# Reading the interface of a minibinder for a DUF4411 family protein

The starting design is an 85-residue helical minibinder that rests its second and third helices against its target, a DUF4411 family protein.

Target sequence: MTALVSYSIDTSSIIHARRRAYPPDIFPSLWDRIEGLIQEHTLVATEEVLHELERQDDEIYRWASRQTEMFIPIDREIQPIVSGILLQHPNLIDVRRNRSGADPFVIALAIHRGSTVVTQEVPTNHPSRPHIPDVCAAVSIPCINILQLIREQGWSI

Starting binder sequence: KMTREELIKEATKLFQEFVEEVKKENGDGDEDEIDELAITFSDLLELGGIRYILKWVEYLADEYDIDPEEKEKLKKRIKELLKEI

This is the structural model for those sequences.
């Protein structure tokens, strides 16, 4: 009856969390618990996130590749949702600033599964430069950061 | 020795000094990233664990391109504070 809460996480937030906000050397128990959510299929990502990790960070890509249950293939059900997001929010992709091309897929996966987006991005509140939280608000998808995930799970670190 | 409140004040000061050094070296280019780190600092205060905050700031000092002399001052002070815990 109550749906299991599940999460869709973006590329830059995995990198920021592992390199900046919650490095595993300092927060090993947090990452053990995140991996638990991955193993339970509660925390997922579009396969586009894995492709972007491969291009951006060899060490994080190796970690992500070991998370065999994490990455959801792109299929026919996701592609129309991605197209709709890009039609309404074309500036979500900003190749000049090296912004993630996976972001529309992250949001589309959350729409398709009825899940929550997990991102460390901060809203711009500026339509010409939207970040993931701005688009999530526009399409009525819950968007939380990693602290909020910790609190929803009831974890201590 | 030092109280929790005194340790929080010192950790906050060190984080603010780190942020100022990042701004000197990178200008406004890192503004969004700095905002995310400040949120994380606030989150870590709510979660507790001054030892984690100090280790985290030490880690950040190594990860960012800041003035080497200021980096070593920060790291030295952090190590002194970690001994107080």
């Amino acid at each position: 009856m109550t749906a299991l809460v599940s999460y869709s996480i973006d590329t830059s937030s995995i990198i920021h969390a592992r390199r900046r906000a919650y490095p595993p050397d300092i927060f090993p128990s947090l990452w053990d618990r995140i991996e638990g959510l991955i193993q339970e299929h509660t925390l997922v990502a579009t396969e586009e996130v894995l492709h972007e990790l491969e291009r951006q960070d060899d060490e994080i890509y190796r970690w992500a590749s070991r998370q065999t249950e994490m990455f959801i293939p792109i299929d026919r059900e996701i592609q129309p949702i991605v197209s709709g997001i890009l039609l309404q929010h074309p500036n979500l992709i900003d190749v000049r600033r090296n912004r993630s091309g996976a972001d529309p897929f992250v949001i589309a996966l959350a729409i398709h599964r009825g899940s929550t987006v997990v991102t460390q991005e901060v809203p711009t509140n500026h339509p010409s430069r939207p970040h993931i939280p701005d688009v999530c608000a526009a399409v009525s998808i819950p968007c939380i950061n990693i602290l909020q995930l910790i609190r929803e799970q009831g974890w201590s670190i | 020795k030092m109280t929790r409140e005194e340790l929080i004040k010192e950790a906050t000061k060190l984080f603010q000094e780190f942020v100022e050094e990042v701004k000197k070296e990178n200008g406004d280019g890192d503004e969004d990233e700095i905002d995310e780190l400040a949120i994380t600092f606030s989150d870590l205060l709510e979660l507790g664990g001054i030892r984690y905050i100090l280790k985290w700031v030490e880690y950040l000092a190594d990860e960012y391109d800041i003035d080497p002399e200021e980096k070593e001052k920060l790291k030295k002070r952090i190590k002194e504070l970690l001994k107080e815990i």

On binder helix 2, E33 and E46 form salt bridges with target R20 and R151, respectively, while L44 and L47 meet a nonpolar patch made of target F27, L147 and I157. Helix 3 sets the aromatic rings of Y52, W56 and Y59 against the target loop that holds P23 and F27.

All structures and outcomes here come from a predictive model, not from measurement, and real binding may differ. Each variant is compared with its parent, the best design up to that point.

## 1. D43F

What happens when D43F puts an aromatic ring on binder helix 2? The variant scores far below the parent and is dropped. D43 lies against target L147, so phenylalanine might seem a natural partner, yet the model cannot place the variant reliably. The ring may be too bulky, though the contacts do not establish the cause.

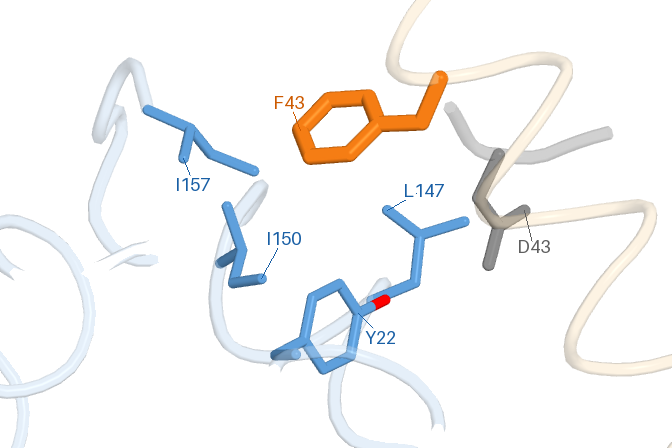
Binder replacement D43F near target Y22, L147, I150 and I157, with the old side chain in gray, the new one in orange and target residues in blue. Only one of the repeated predictions is pictured each time, with dashes for its possible hydrogen bonds; only those that persist from model to model count as bonds in the text.

## 2. E33Q/L37D

How does E33Q/L37D fare, moving a negative charge one turn along helix 2? It is expected to be a much weaker binder, so the parent stays. Both original residues engage target R20, E33 through a salt bridge and L37 through packing. Glutamine gives up the charge and aspartate the nonpolar surface, and either loss could explain why no dependable complex emerges.

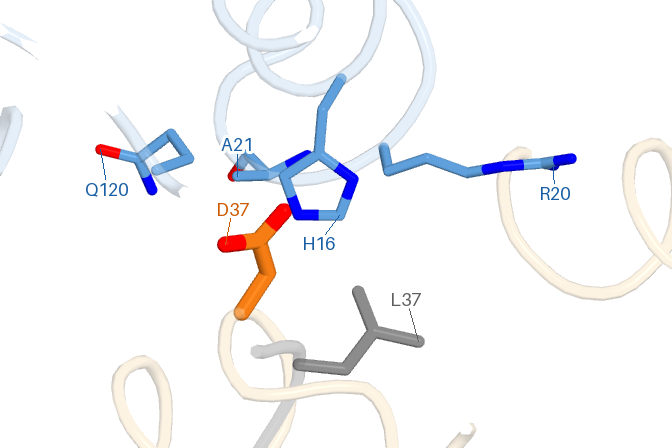
L37D near target H16, R20, A21 and Q120, with the variant overlaid on the parent's pose.

## 3. E36D/L37M

What comes of the conservative pair E36D/L37M? It is inferior by the score and is not kept. In the parent, E36 hydrogen-bonds to target H16 and touches Q120, while binder L37 leans on target R20. The shorter acid and more flexible methionine preserve the general chemistry, but the variant's placement is uncertain, and neither replacement can be singled out.

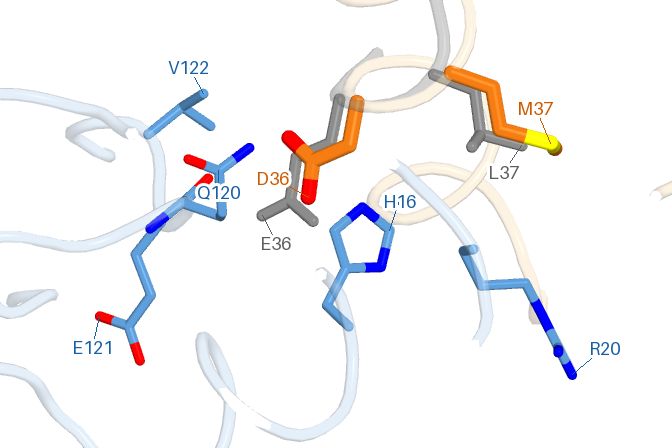
E36D/L37M with target H16, R20, Q120, E121 and V122.

## 4. D43F/Y52W

Where does D43F/Y52W land, with a larger side chain on each interface helix? It scores far below the parent, which is retained. The original residues contact target L147 and F27, respectively, whereas the variant finds no convincing fit. Since D43F alone already causes a large drop, this says little about tryptophan at position 52.

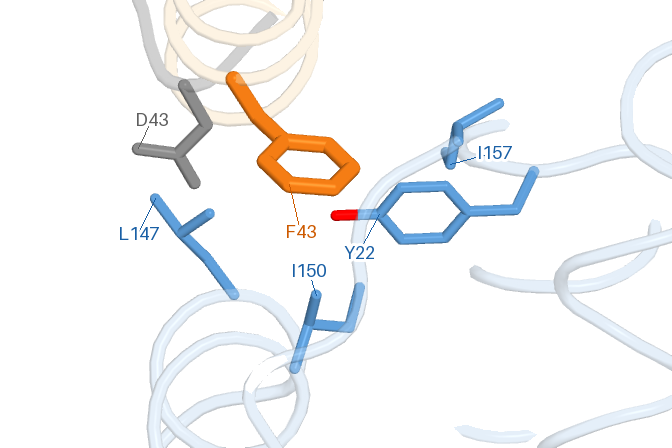
D43F beside target Y22, L147, I150 and I157.

## 5. E36S/Y64F

What is the effect of trimming two side chains with E36S/Y64F? The variant is superior by the score and becomes the parent. Binder S36 keeps the hydrogen bond and packing with target H16 but no longer reaches Q120. In a binder loop, F64 rests on target R20 just as tyrosine does, suggesting that the hydroxyl is dispensable.

Elsewhere, binder Y52 gains contact with target I157, and binder W56 loses its hydrogen bond to the backbone of target A21. The gain cannot be assigned to either replacement alone.

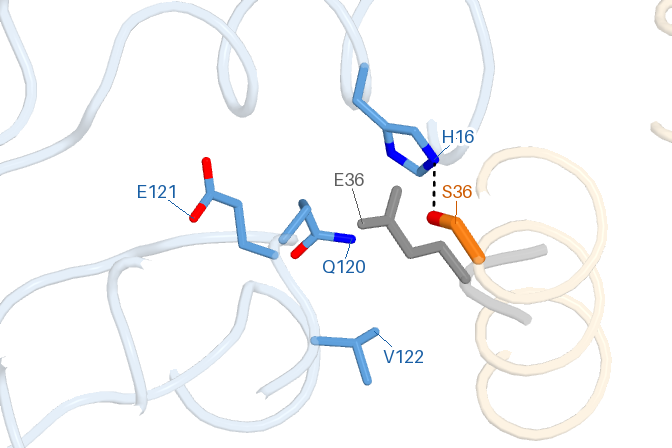
E36S with target H16, Q120, E121 and V122.

## 6. E33L/S36G

How does helix 2 respond to E33L/S36G? The result is expected to be a far weaker binder and is set aside. Leucine cannot reproduce the salt bridge from binder E33 to target R20, and glycine has no side chain to bond with target H16. Glycine also tends to loosen helices. Any of these effects might account for the lack of a trustworthy docked arrangement.

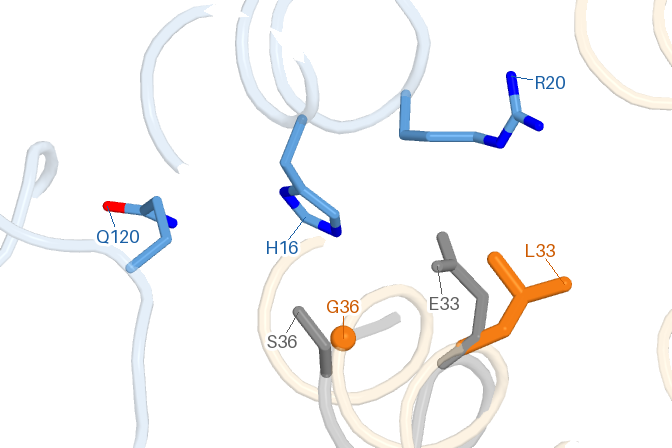
E33L/S36G beside target H16, R20 and Q120.

## 7. T40I/Y52L

What follows when T40I/Y52L exchanges two hydroxyl-bearing residues for aliphatic ones? The variant scores above the parent, and both replacements carry forward. On helix 2, I40 keeps threonine's contact with target A21. On helix 3, L52 retains target F27 and I157 and adds I26. These partners are all nonpolar, so a better hydrophobic fit is plausible, although the two contributions are not separated.

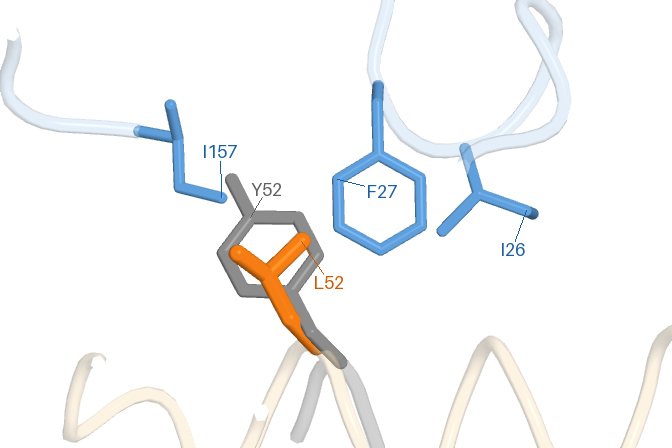
Y52L among target I26, F27 and I157.

## 8. E46Q/E63M

What does neutralizing two binder acids with E46Q/E63M do? It proves far inferior by the score, leaving the parent in place. On helix 2, Q46 offers target R151 a hydrogen bond instead of a salt bridge. On helix 3, M63 gives up the bridge to target R20 and only grazes R19 and R20. Lost charge pairing probably matters, but this variant cannot show at which site.

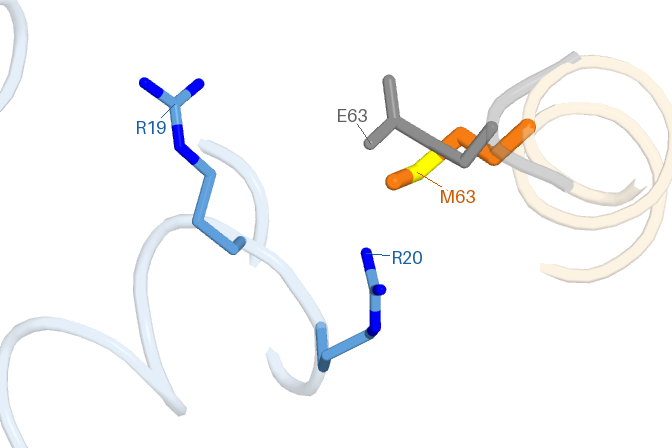
E63M next to target R19 and R20.

## 9. E46I/E63R

And what if the same positions take E46I/E63R? This variant scores far below the parent and is discarded. Both salt bridges disappear, and the binder adopts a different pose. I46 has no lasting partner, while R63 pairs with target E48 and hydrogen-bonds to target H51. A positive charge may be unwelcome near target R20, and the new contacts evidently do not compensate for what is lost.

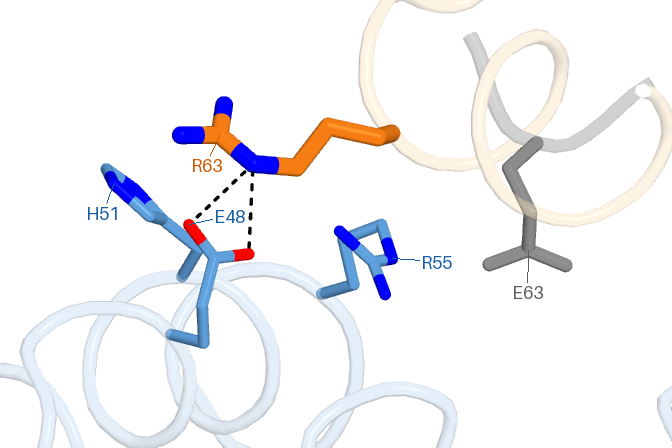
E63R with target E48, H51 and R55, with the parent binder overlaid on the variant's pose.

## 10. D43I/Y59W

How does the added bulk of D43I/Y59W play out? The variant is expected to be a much weaker binder, and the parent stands. Binder D43 touches target L147, while Y59 on helix 3 hydrogen-bonds to the backbone of target R19 and lies against R19, P23 and I26.

The variant has no reliable bound structure to inspect. Tryptophan may disrupt that backbone bond, or position 43 may tolerate isoleucine as poorly as phenylalanine.

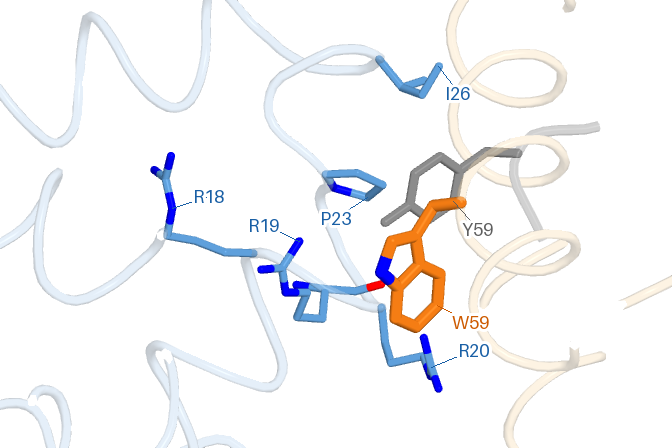
Y59W near target R18, R19, R20, P23 and I26, with the variant superimposed on the parent's pose.

## 11. L52Q

What happens when L52Q brings a polar amide among nonpolar neighbors? It is superior by the score and takes over as parent. Binder L52 touches target I26, F27 and I157. Glutamine still lies against I26 and F27, and it adds hydrogen bonds to the backbones of I26 and I157.

Those bonds probably explain the gain from this single replacement. Even hydrophobic residues have polar backbone groups, which a side chain of suitable reach can use.

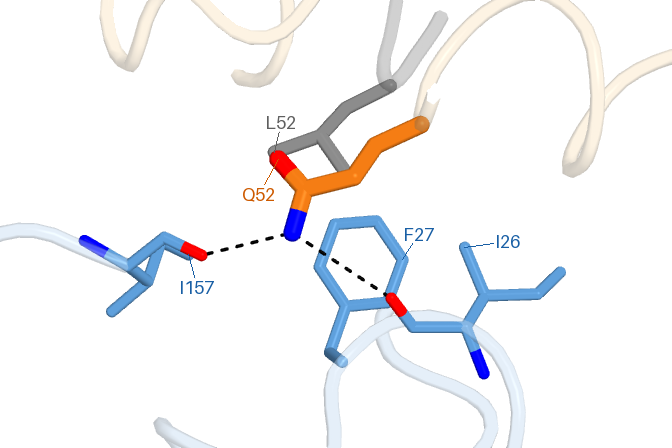
L52Q with target I26, F27 and I157.

## 12. S36D

Does it matter if S36D returns an acid to this helix 2 site? The variant scores about level with the parent, so serine stays. Aspartate preserves the hydrogen bond to target H16 and adds some packing against it, with no clear benefit.

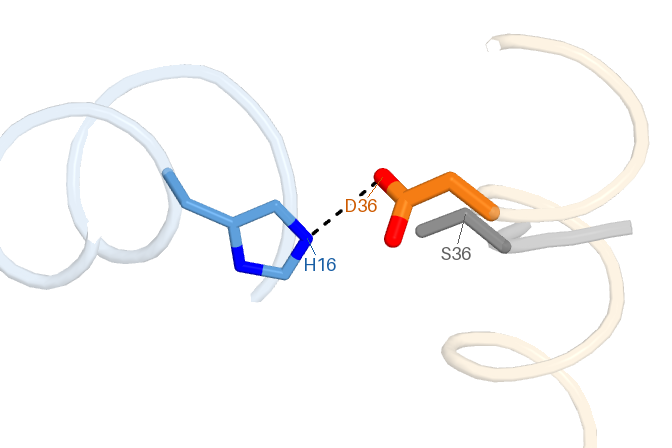
S36D beside target H16.

## 13. V19L/S36D

What about V19L/S36D, which couples that aspartate to a change in binder helix 1? It is expected to be a stronger binder, and both replacements are adopted. D36 again bonds to and rests against target H16, while neither valine nor leucine at binder position 19 makes a sustained target contact.

Because S36D alone is about neutral, the comparison points to V19L, by itself or together with D36. Leucine might improve the binder's own packing or helix stability, but the interface contacts do not explain the gain. Binder E63 even loses its salt bridge to target R20, suggesting that this bridge is not essential.

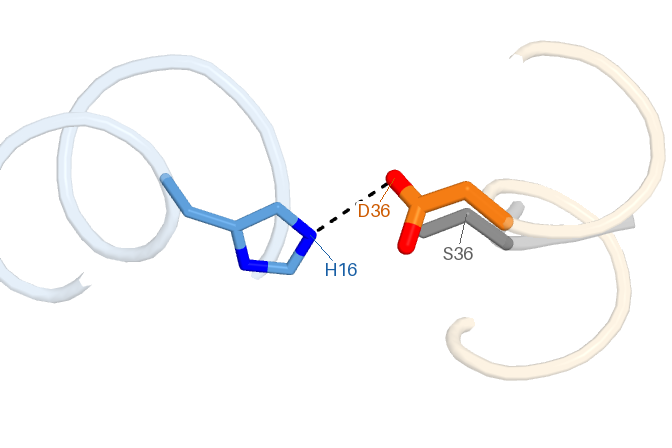
The S36D replacement of V19L/S36D, with target H16.

## 14. L14V/E46G

How do the smaller residues of L14V/E46G perform? They leave the variant far inferior by the score, and neither is kept. Position 14, on binder helix 1, has no persistent target contact before or after. G46 loses the salt bridge to target R151, the pose shifts, and binder L47 and K55 part from target I150 and I26, respectively. The missing bridge is a likely cause, though either replacement could also disturb the binder's fold.

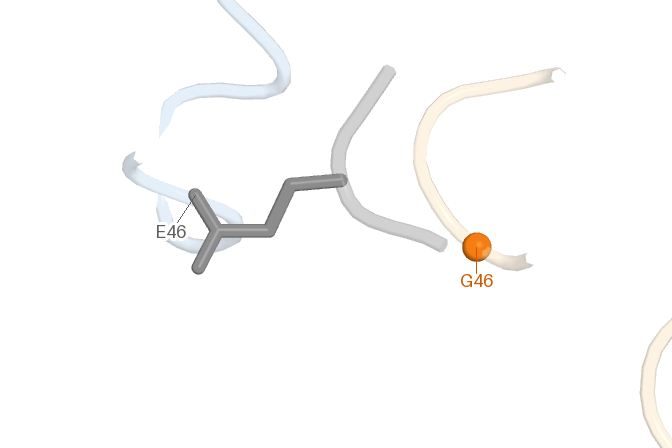
E46G, with the parent binder overlaid on the variant's pose and no target residue near enough to draw.

## 15. E33D/E46G

What results from shortening one helix 2 acid and removing another with E33D/E46G? The variant scores far below the parent, which remains. Aspartate may fall short of target R20, glycine cannot pair with target R151, and the model settles on no credible complex. Since E46G also appears in another large drop, E33D cannot be judged on its own.

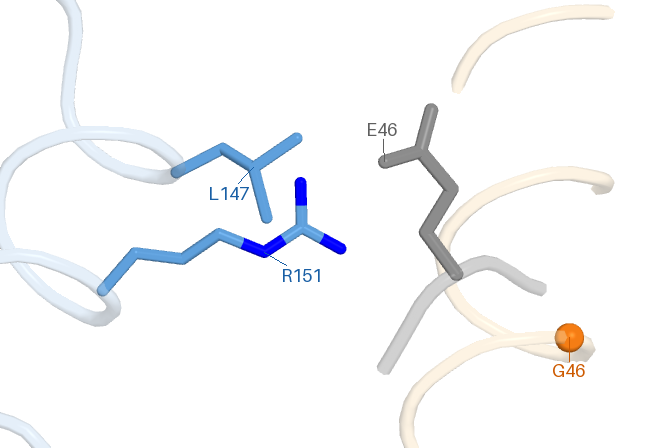
E46G near target L147 and R151, with the variant overlaid on the parent's pose.

## The resulting design and what the target wants

The best design overall is variant 13, which carries V19L/E36D/T40I/Y52Q/Y64F relative to the start. It scores far above the starting design, and its interface is predicted with confidence.

Final binder sequence: KMTREELIKEATKLFQEFLEEVKKENGDGDEDEIDDLAIIFSDLLELGGIRQILKWVEYLADEFDIDPEEKEKLKKRIKELLKEI

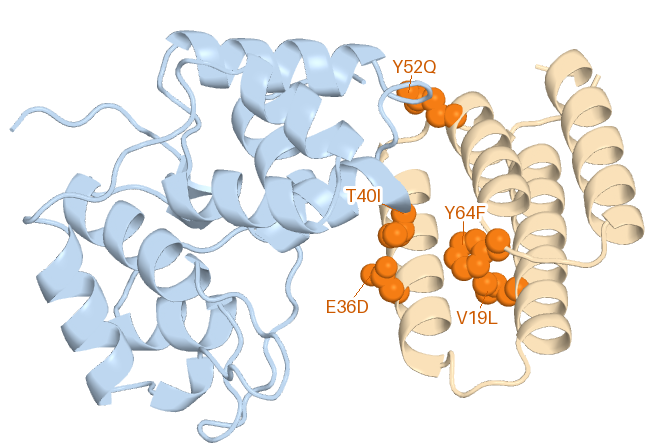
The whole final complex, with the target in pale blue, the binder in pale orange and side chains that differ from the start as orange spheres.

The predictions favor glutamates at binder positions 33 and 46, paired with target R20 and R151. Every variant altering either scores far lower, although each also carries a second replacement. Between them, position 36 suits a short hydrogen-bonding residue, serine or aspartate, facing target H16. Nonpolar side chains supply much of the packing along helix 2: I40 against target H16, R20 and A21, L44 against target Y22 and F27, and L47 against target L147, I150 and I157.

On helix 3, the favored residues combine packing with hydrogen bonds to the target backbone. Binder Q52, W56 and Y59 bond to target I157, R20 and R19, respectively, and together cover P23, I26 and F27. Binder K55 adds contact with target I26, and the ring of binder F64 rests on target R20. Away from the interface, leucine is favored at binder position 19, at least alongside D36.

The predictions argue against removing the charges at 33 and 46 or putting a bulky hydrophobic residue in place of D43. With less certainty, because the replacements come in pairs, they also discourage glycine in helix 2, changes to L37 or Y59, and methionine or arginine at position 63.